The target is a DUF1795 domain-containing protein from a Calditrichota bacterium.

Target sequence: MRQILRFALLFTTMGLIPLGAQQAEYEVEVAGQTYSATDNQPFTITSPQGEQFEIVIRRKETVEYNDNGIAFRYYSDMTFSTENDVGVITLTLDASESPLALIQIYSVPTTPDLIRKSLVEAFRNEFKSRQAEFLEESGREKIIQFNGVDCRGTVLEFYLARQRMQTEIYAFAKGASVIAVVLQHDMEDQELAEKYFSEIAATLR

Starting nanobody, numbered sequentially along its chain: QVQLVESGGGLVQAGGSLRLSCAASGSNGVIFEEGWYRQAPGKQRELVAAIDLGLFTDYADSVKGRFTLSRDNAKNTVYLQMNSLKPEDTAVYYCNVRQEEDYWGQGTQVTVSS

Predicted structure:
Amino acid sequence: MRQILRFALLFTTMGLIPLGAQQAEYEVEVAGQTYSATDNQPFTITSPQGEQFEIVIRRKETVEYNDNGIAFRYYSDMTFSTENDVGVITLTLDASESPLALIQIYSVPTTPDLIRKSLVEAFRNEFKSRQAEFLEESGREKIIQFNGVDCRGTVLEFYLARQRMQTEIYAFAKGASVIAVVLQHDMEDQELAEKYFSEIAATLR
Amino acid sequence: QVQLVESGGGLVQAGGSLRLSCAASGSNGVIFEEGWYRQAPGKQRELVAAIDLGLFTDYADSVKGRFTLSRDNAKNTVYLQMNSLKPEDTAVYYCNVRQEEDYWGQGTQVTVSS
């Protein structure tokens, strides 16, 4: 349950996090010898026979989630977390800036329309309680593709703490489950959001 | 049919703490809302704390900062931690699970003495 409060707080303050946080440092062990490595920086190891090898280690640009009846790829610099509730699993993918993706897997009987509408109402009420100012075009339909399949969703557009925000809410059936996808970003980060969200959407199967 | 079993109520001095528990069983539907309501004598039942779709926790203004809602998914149990209790918190506390219909526990009495 802490992710609910963290979600709202992180969303409001993510644009204030400084760039340049240290990334991807490794401790590498080769034949009992330990080496320090930095992502994408060459370093040299020495074999027991005295041979020297130049090594580059790179974090994969994207990684795969494959569990709970769904699979997708996401950029590896997103922070990933999972919360398990009765009948629903919530996956949260945070970029260091504003882009946020939520994926919910409903394993109990329901329909995409009911879940989408319920999520729209829940998000509206949450942002109203935080004094959000919804734009006139909030509630419009949008169609995007998940793994090449059209999915109808609802778009909320609003101001929160003088930041213009967009939240998109989709749901579709997959086997006996319903998958909900919430894509949210500050409009100033629209290009970055498109990068992160398109990878997820193109590969969510 | 959802069954809700509440526990943890009782008598406590002002400034004290109690933890209410609600164990749920018998449901295989979407939980749209789950949490706690209370009803004082002569008053209407009011929201205390609830979780919407596993995403948002809503608290009554009178309990913000003093009460905490949490969940143990392995036990399918929702908890209400009540700190800094006041005589005004005296009520029957009801566990609620909302699916297509609302389900209620039998209620547990909380009494806060001066």

Every structure and outcome here is a computed prediction, and none has been measured in a laboratory.

Round 1. Is I51N, in CDR2, predicted to make the binder stickier to the target?

Result: No, about equally sticky. I51 has no steady contact with the target. Asparagine reaches target R2, but binder F56 loses target F7, and the starting design remains the current lead.

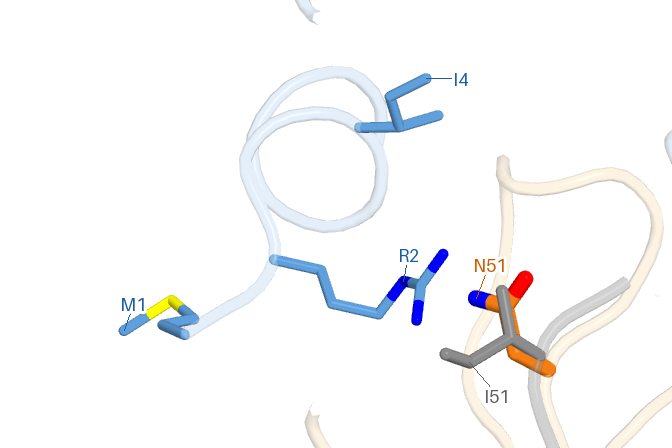
I51N near target M1, R2 and I4, with the old side chain gray, the new one orange and target residues blue. Throughout, dashed lines are the polar contacts of just the one model drawn; the text follows the consensus of the predictions, so the two can differ.

Round 2. With F56W, in CDR2, is the binder expected to become less sticky?

Result: Yes, far less sticky. F56 rests against target F7, A122, F123 and E126. Tryptophan keeps these, adds L10 and forms hydrogen bonds with E126 and the Q3 backbone. However, binder L55 loses target Q104, and binder D58 ends up near the similarly negative E126. The larger ring may cost its neighbors more than it gains.

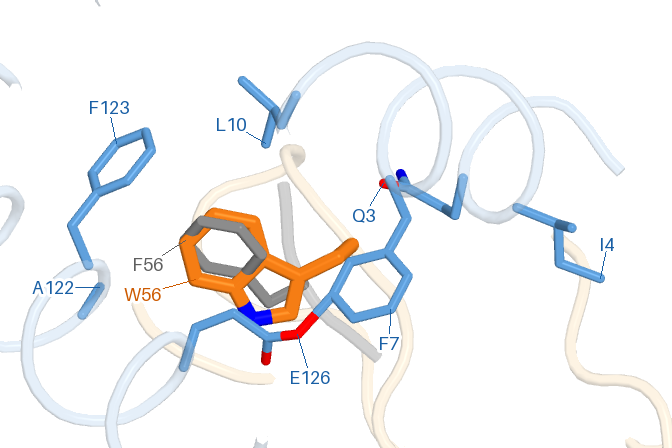
F56W with target F7, L10, A122, F123 and E126.

Round 3. Is the variant with F32L in CDR1 and D58S in CDR2 a stronger predicted binder than the current lead?

Result: Yes, stronger, and both mutations carry forward. F32 lies against target L114 and S118, which leucine only grazes. Position 58 makes no steady contact either way. Binder L53, N73 and E100 gain target Y106, V86 and L114 respectively, while binder V30 loses I115. Less bulk or less negative charge could help, but neither mutation is tested alone.

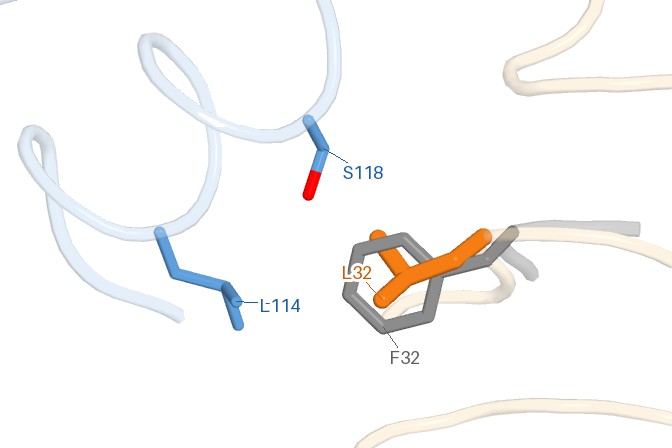
F32L beside target L114 and S118.

Round 4. Does L32H sacrifice predicted binding strength?

Result: Yes, a great deal. Histidine trades leucine's light touch for a hydrogen bond to target S118. Binder V30 regains target I115, but the new contacts of L53 with Y106 and E100 with L114 disappear. The polar ring seems to disturb the surrounding fit.

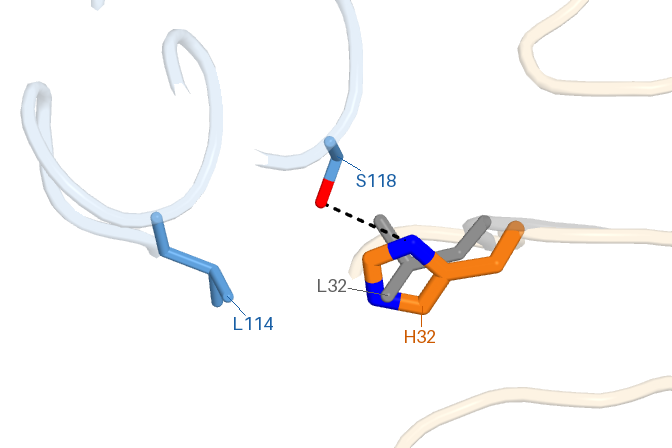
L32H beside target L114 and S118.

Round 5. Does F56Q make the binder stickier in the prediction?

Result: No, far less sticky. In the current lead, F56 covers A122, F123 and E126 on a target helix. With glutamine, no reliable binding arrangement emerges, suggesting that a flexible polar side chain cannot replace the ring.

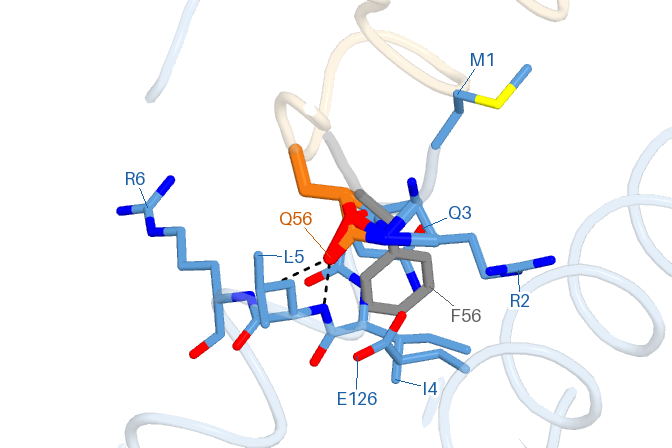
F56Q with target M1 through R6 and E126.

Round 6. With T57I, in CDR2, is the binder expected to become less sticky?

Result: No, about equally sticky. Threonine brushes target R2 and R6, whereas isoleucine settles against target I4. The extra hydrophobic contact brings no clear benefit, so T57 stays.

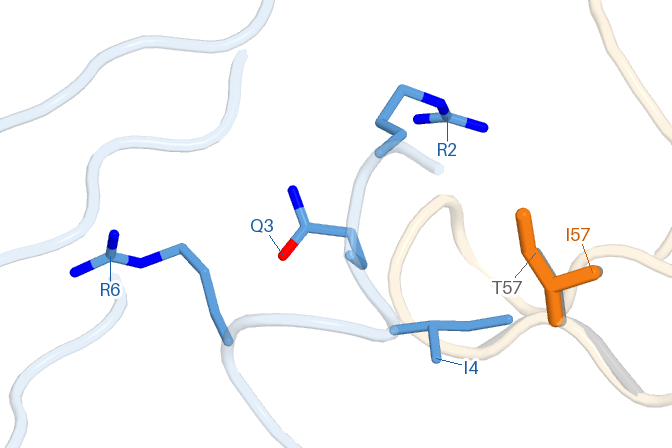
T57I near target R2, Q3, I4 and R6.

Round 7. Is the G29A variant, altered in CDR1, a stronger predicted binder than the current lead?

Result: No, roughly equivalent. Both residues only skim target V108 and P109. Neighboring V30 gains a backbone-to-backbone hydrogen bond with P109, to little effect, and glycine is kept.

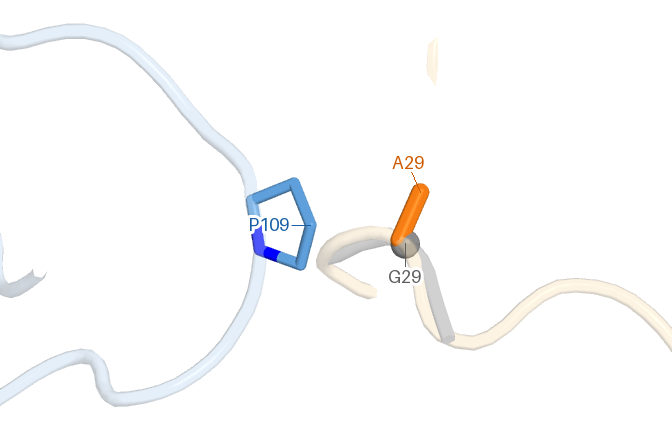
G29A next to target P109.

Round 8. Does F56K sacrifice predicted binding strength?

Result: Yes, severely. Lysine could in principle pair with target E126, yet the binder finds no convincing placement. A positive charge apparently cannot make up for the ring's contact with target A122 and F123.

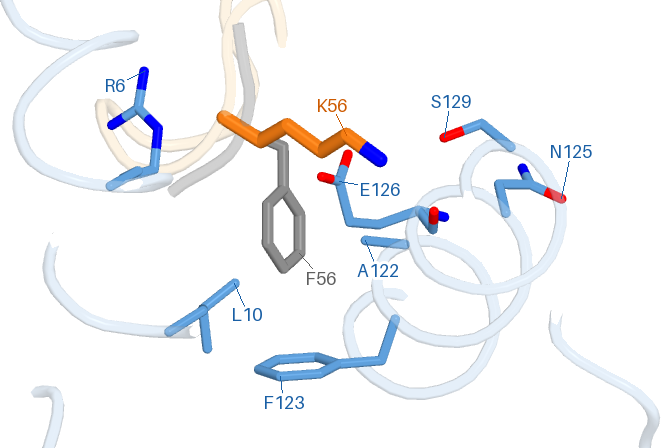
F56K laid onto the earlier design's pose, near target A122, F123, N125 and E126.

Round 9. Are L32W and F56A together predicted to make the binder stickier?

Result: No, far less sticky. Bulk is added where L32 grazes target L114 and S118, and removed where F56 meets the target helix. No dependable complex is modelled. Losing the ring could suffice, given the earlier rounds, but the two effects cannot be separated.

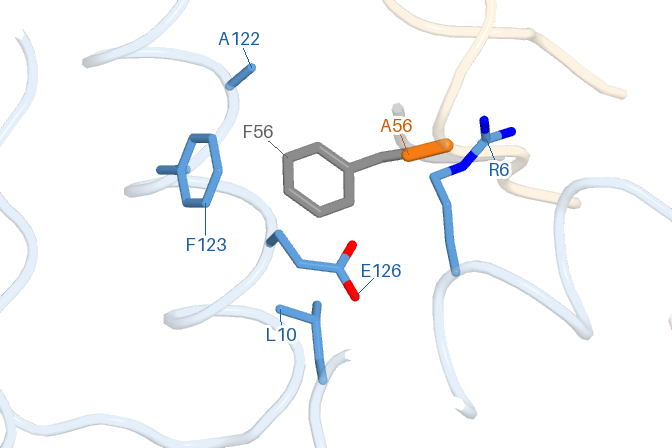
F56A laid onto the earlier design's pose, near target A122, F123 and E126.

Round 10. With L53I and G54Q, both in CDR2, is the binder expected to become less sticky?

Result: Yes, less sticky. Isoleucine keeps leucine's contacts with target Y106, S118 and L119 but loses the backbone hydrogen bond to Q104. Glutamine, replacing a glycine that hardly meets the target, bonds to Q104 and presses on L119 and F123. The binder shifts, gaining contacts that include a salt bridge from its R71 to target D85, while its L55 loses Q104 and F123. The loop may be crowded, though either mutation could be responsible.

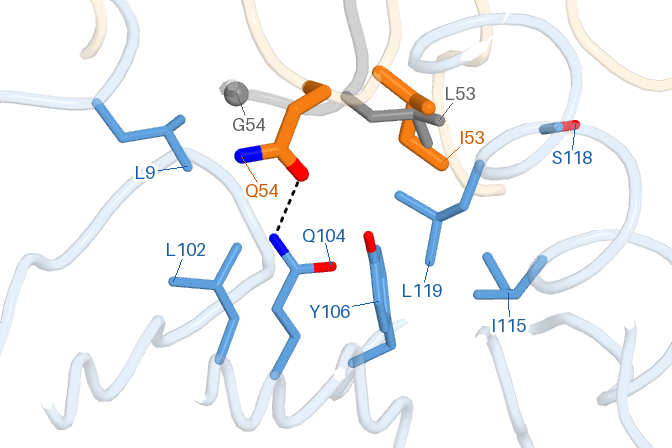
L53I and G54Q with target Q104, Y106, S118 and L119.

Round 11. Is the variant with N28D and V30E, both in CDR1, a stronger predicted binder than the current lead?

Result: No, far weaker. N28 only brushes target V108 and P109, while V30 nestles against Y106, V108 and T110. With both acids, the binder has no trustworthy placement. Charge on this largely nonpolar patch is a plausible cause, although neither mutation is isolated.

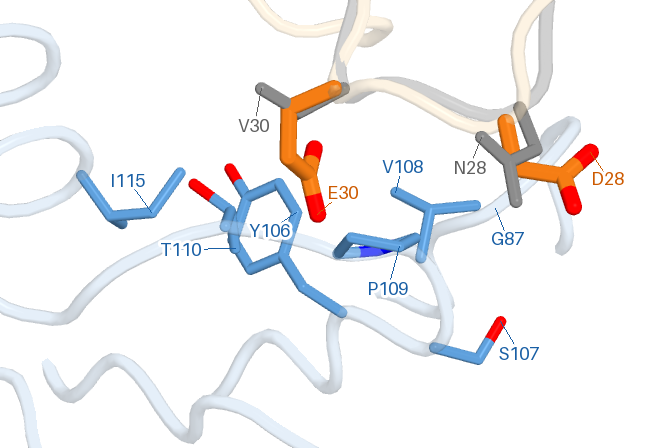
V30E and N28D laid onto the earlier design's pose, near target Y106, V108, P109 and T110.

Round 12. Does E34R, in CDR1, sacrifice predicted binding strength?

Result: No, strength improves, and this variant becomes the current lead. Glutamate makes only faint contact with target R2, whereas arginine forms a salt bridge with target D85. Framework R71 trades target V86 for salt bridges with E83 and D85, and binder I31 picks up V86. Reversing the charge appears to suit this acidic strand.

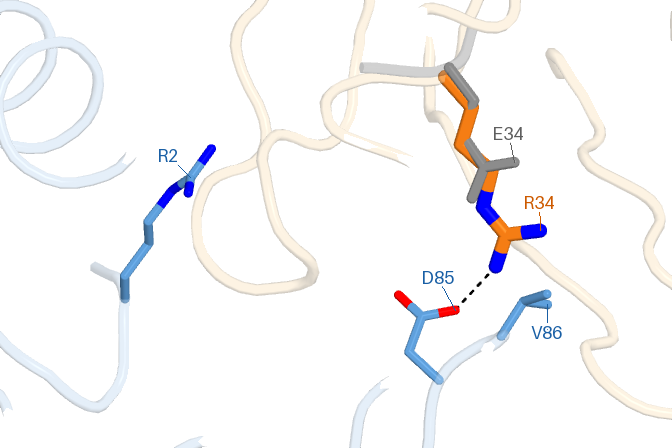
E34R with target R2, D85 and V86.

Round 13. Is G54A predicted to make the binder stickier?

Result: Yes, stickier, and it joins the current lead. Glycine just grazes target D85, while alanine sits against target F123. Binder L55 moves from target Q104 to T90, V30 loses V108, and L53 loses Y106. A methyl group probably fills a small hydrophobic space well enough to outweigh those losses.

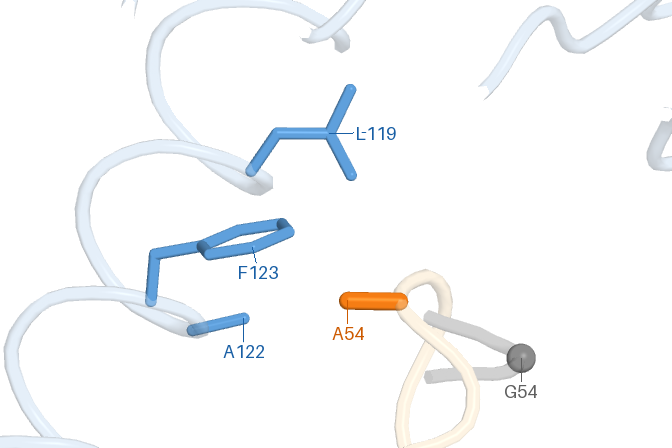
G54A near target L119, A122 and F123, with the old binder laid onto the new pose.

Round 14. With A54S and L55P, is the binder expected to become less sticky?

Result: Yes, less sticky. Serine still meets target F123, and proline exchanges leucine's contact with T90 for L102 and F123. Binder L32 and L53 gain target L114 and Y106 respectively, but L53 loses S118 and F56 loses A122. A hydroxyl in nonpolar surroundings or a stiffer backbone could be to blame.

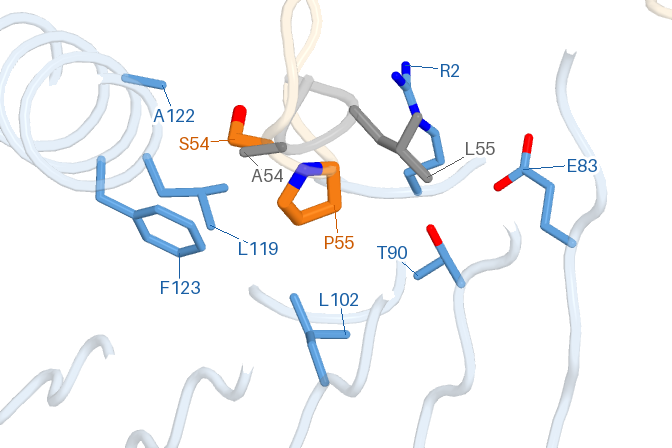
L55P and A54S with target T90, L102, A122 and F123.

Round 15. Is the variant with L32V and A54S a stronger predicted binder than the current lead?

Result: No, far weaker. Valine, like leucine, grazes target S118, and serine stays against F123. Binder D52 gains target A122 and L53 gains Y106, but L53 again loses S118, F56 loses A122, and E100 loses L114. The recurring losses cast suspicion on serine, though it is never tested alone.

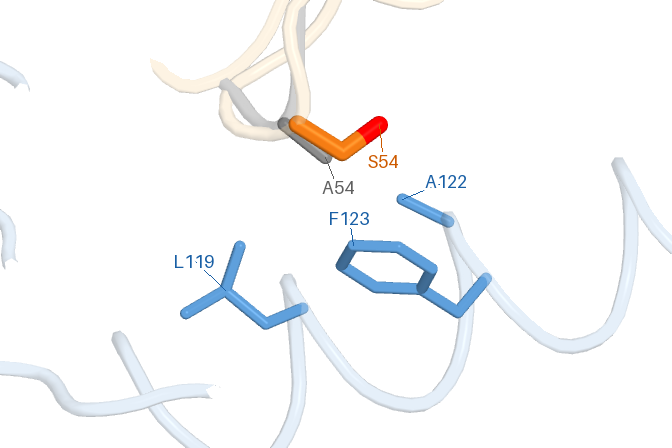
A54S near target L119, A122 and F123.

The best design overall carries F32L, E34R, G54A and D58S. It is predicted to bind far better than the starting nanobody, with a confidently modelled interface.

Final sequence: QVQLVESGGGLVQAGGSLRLSCAASGSNGVILERGWYRQAPGKQRELVAAIDLALFTSYADSVKGRFTLSRDNAKNTVYLQMNSLKPEDTAVYYCNVRQEEDYWGQGTQVTVSS

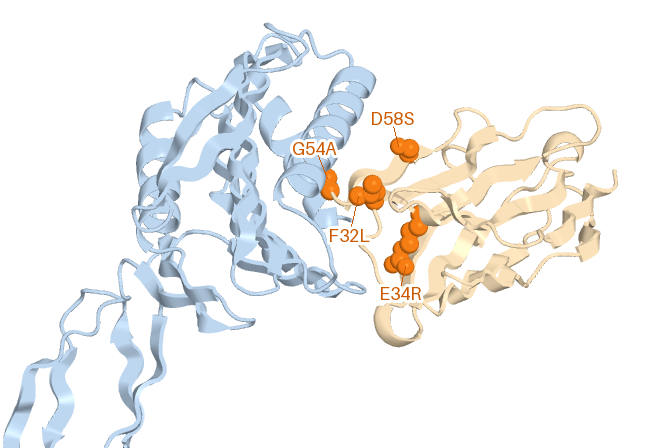
The final complex, with the target pale blue, the binder pale orange and side chains that differ from the start as orange spheres.

The predictions favor a binder whose CDR2 fits snugly against the target helix spanning S118 to E126. That means phenylalanine at 56 against target I4, A122, F123 and E126, and a small alanine at 54 against F123. Leucine at 53 meets target S118 and L119 while its backbone bonds to Q104, and leucine at 55 meets T90. On either side, binder V30 covers target Y106, T110 and I115, and E100 in CDR3 rests against L114.

The target's acidic strand favors positive partners: binder R34 for D85, and R71 for E83 and D85. Framework N73 adds a hydrogen bond to the target's N84 backbone, and N76 touches V86.

The predictions argue against replacing F56 with a larger ring or a polar chain, and against histidine at 32, where leucine fares best among the designs tried. Acids at 28 and 30, serine or glutamine at 54, isoleucine at 53, proline at 55 and valine or tryptophan at 32 are also suspect, though each appears only in paired mutations. Added contacts at 29, 51 and 57 bring no clear predicted gain.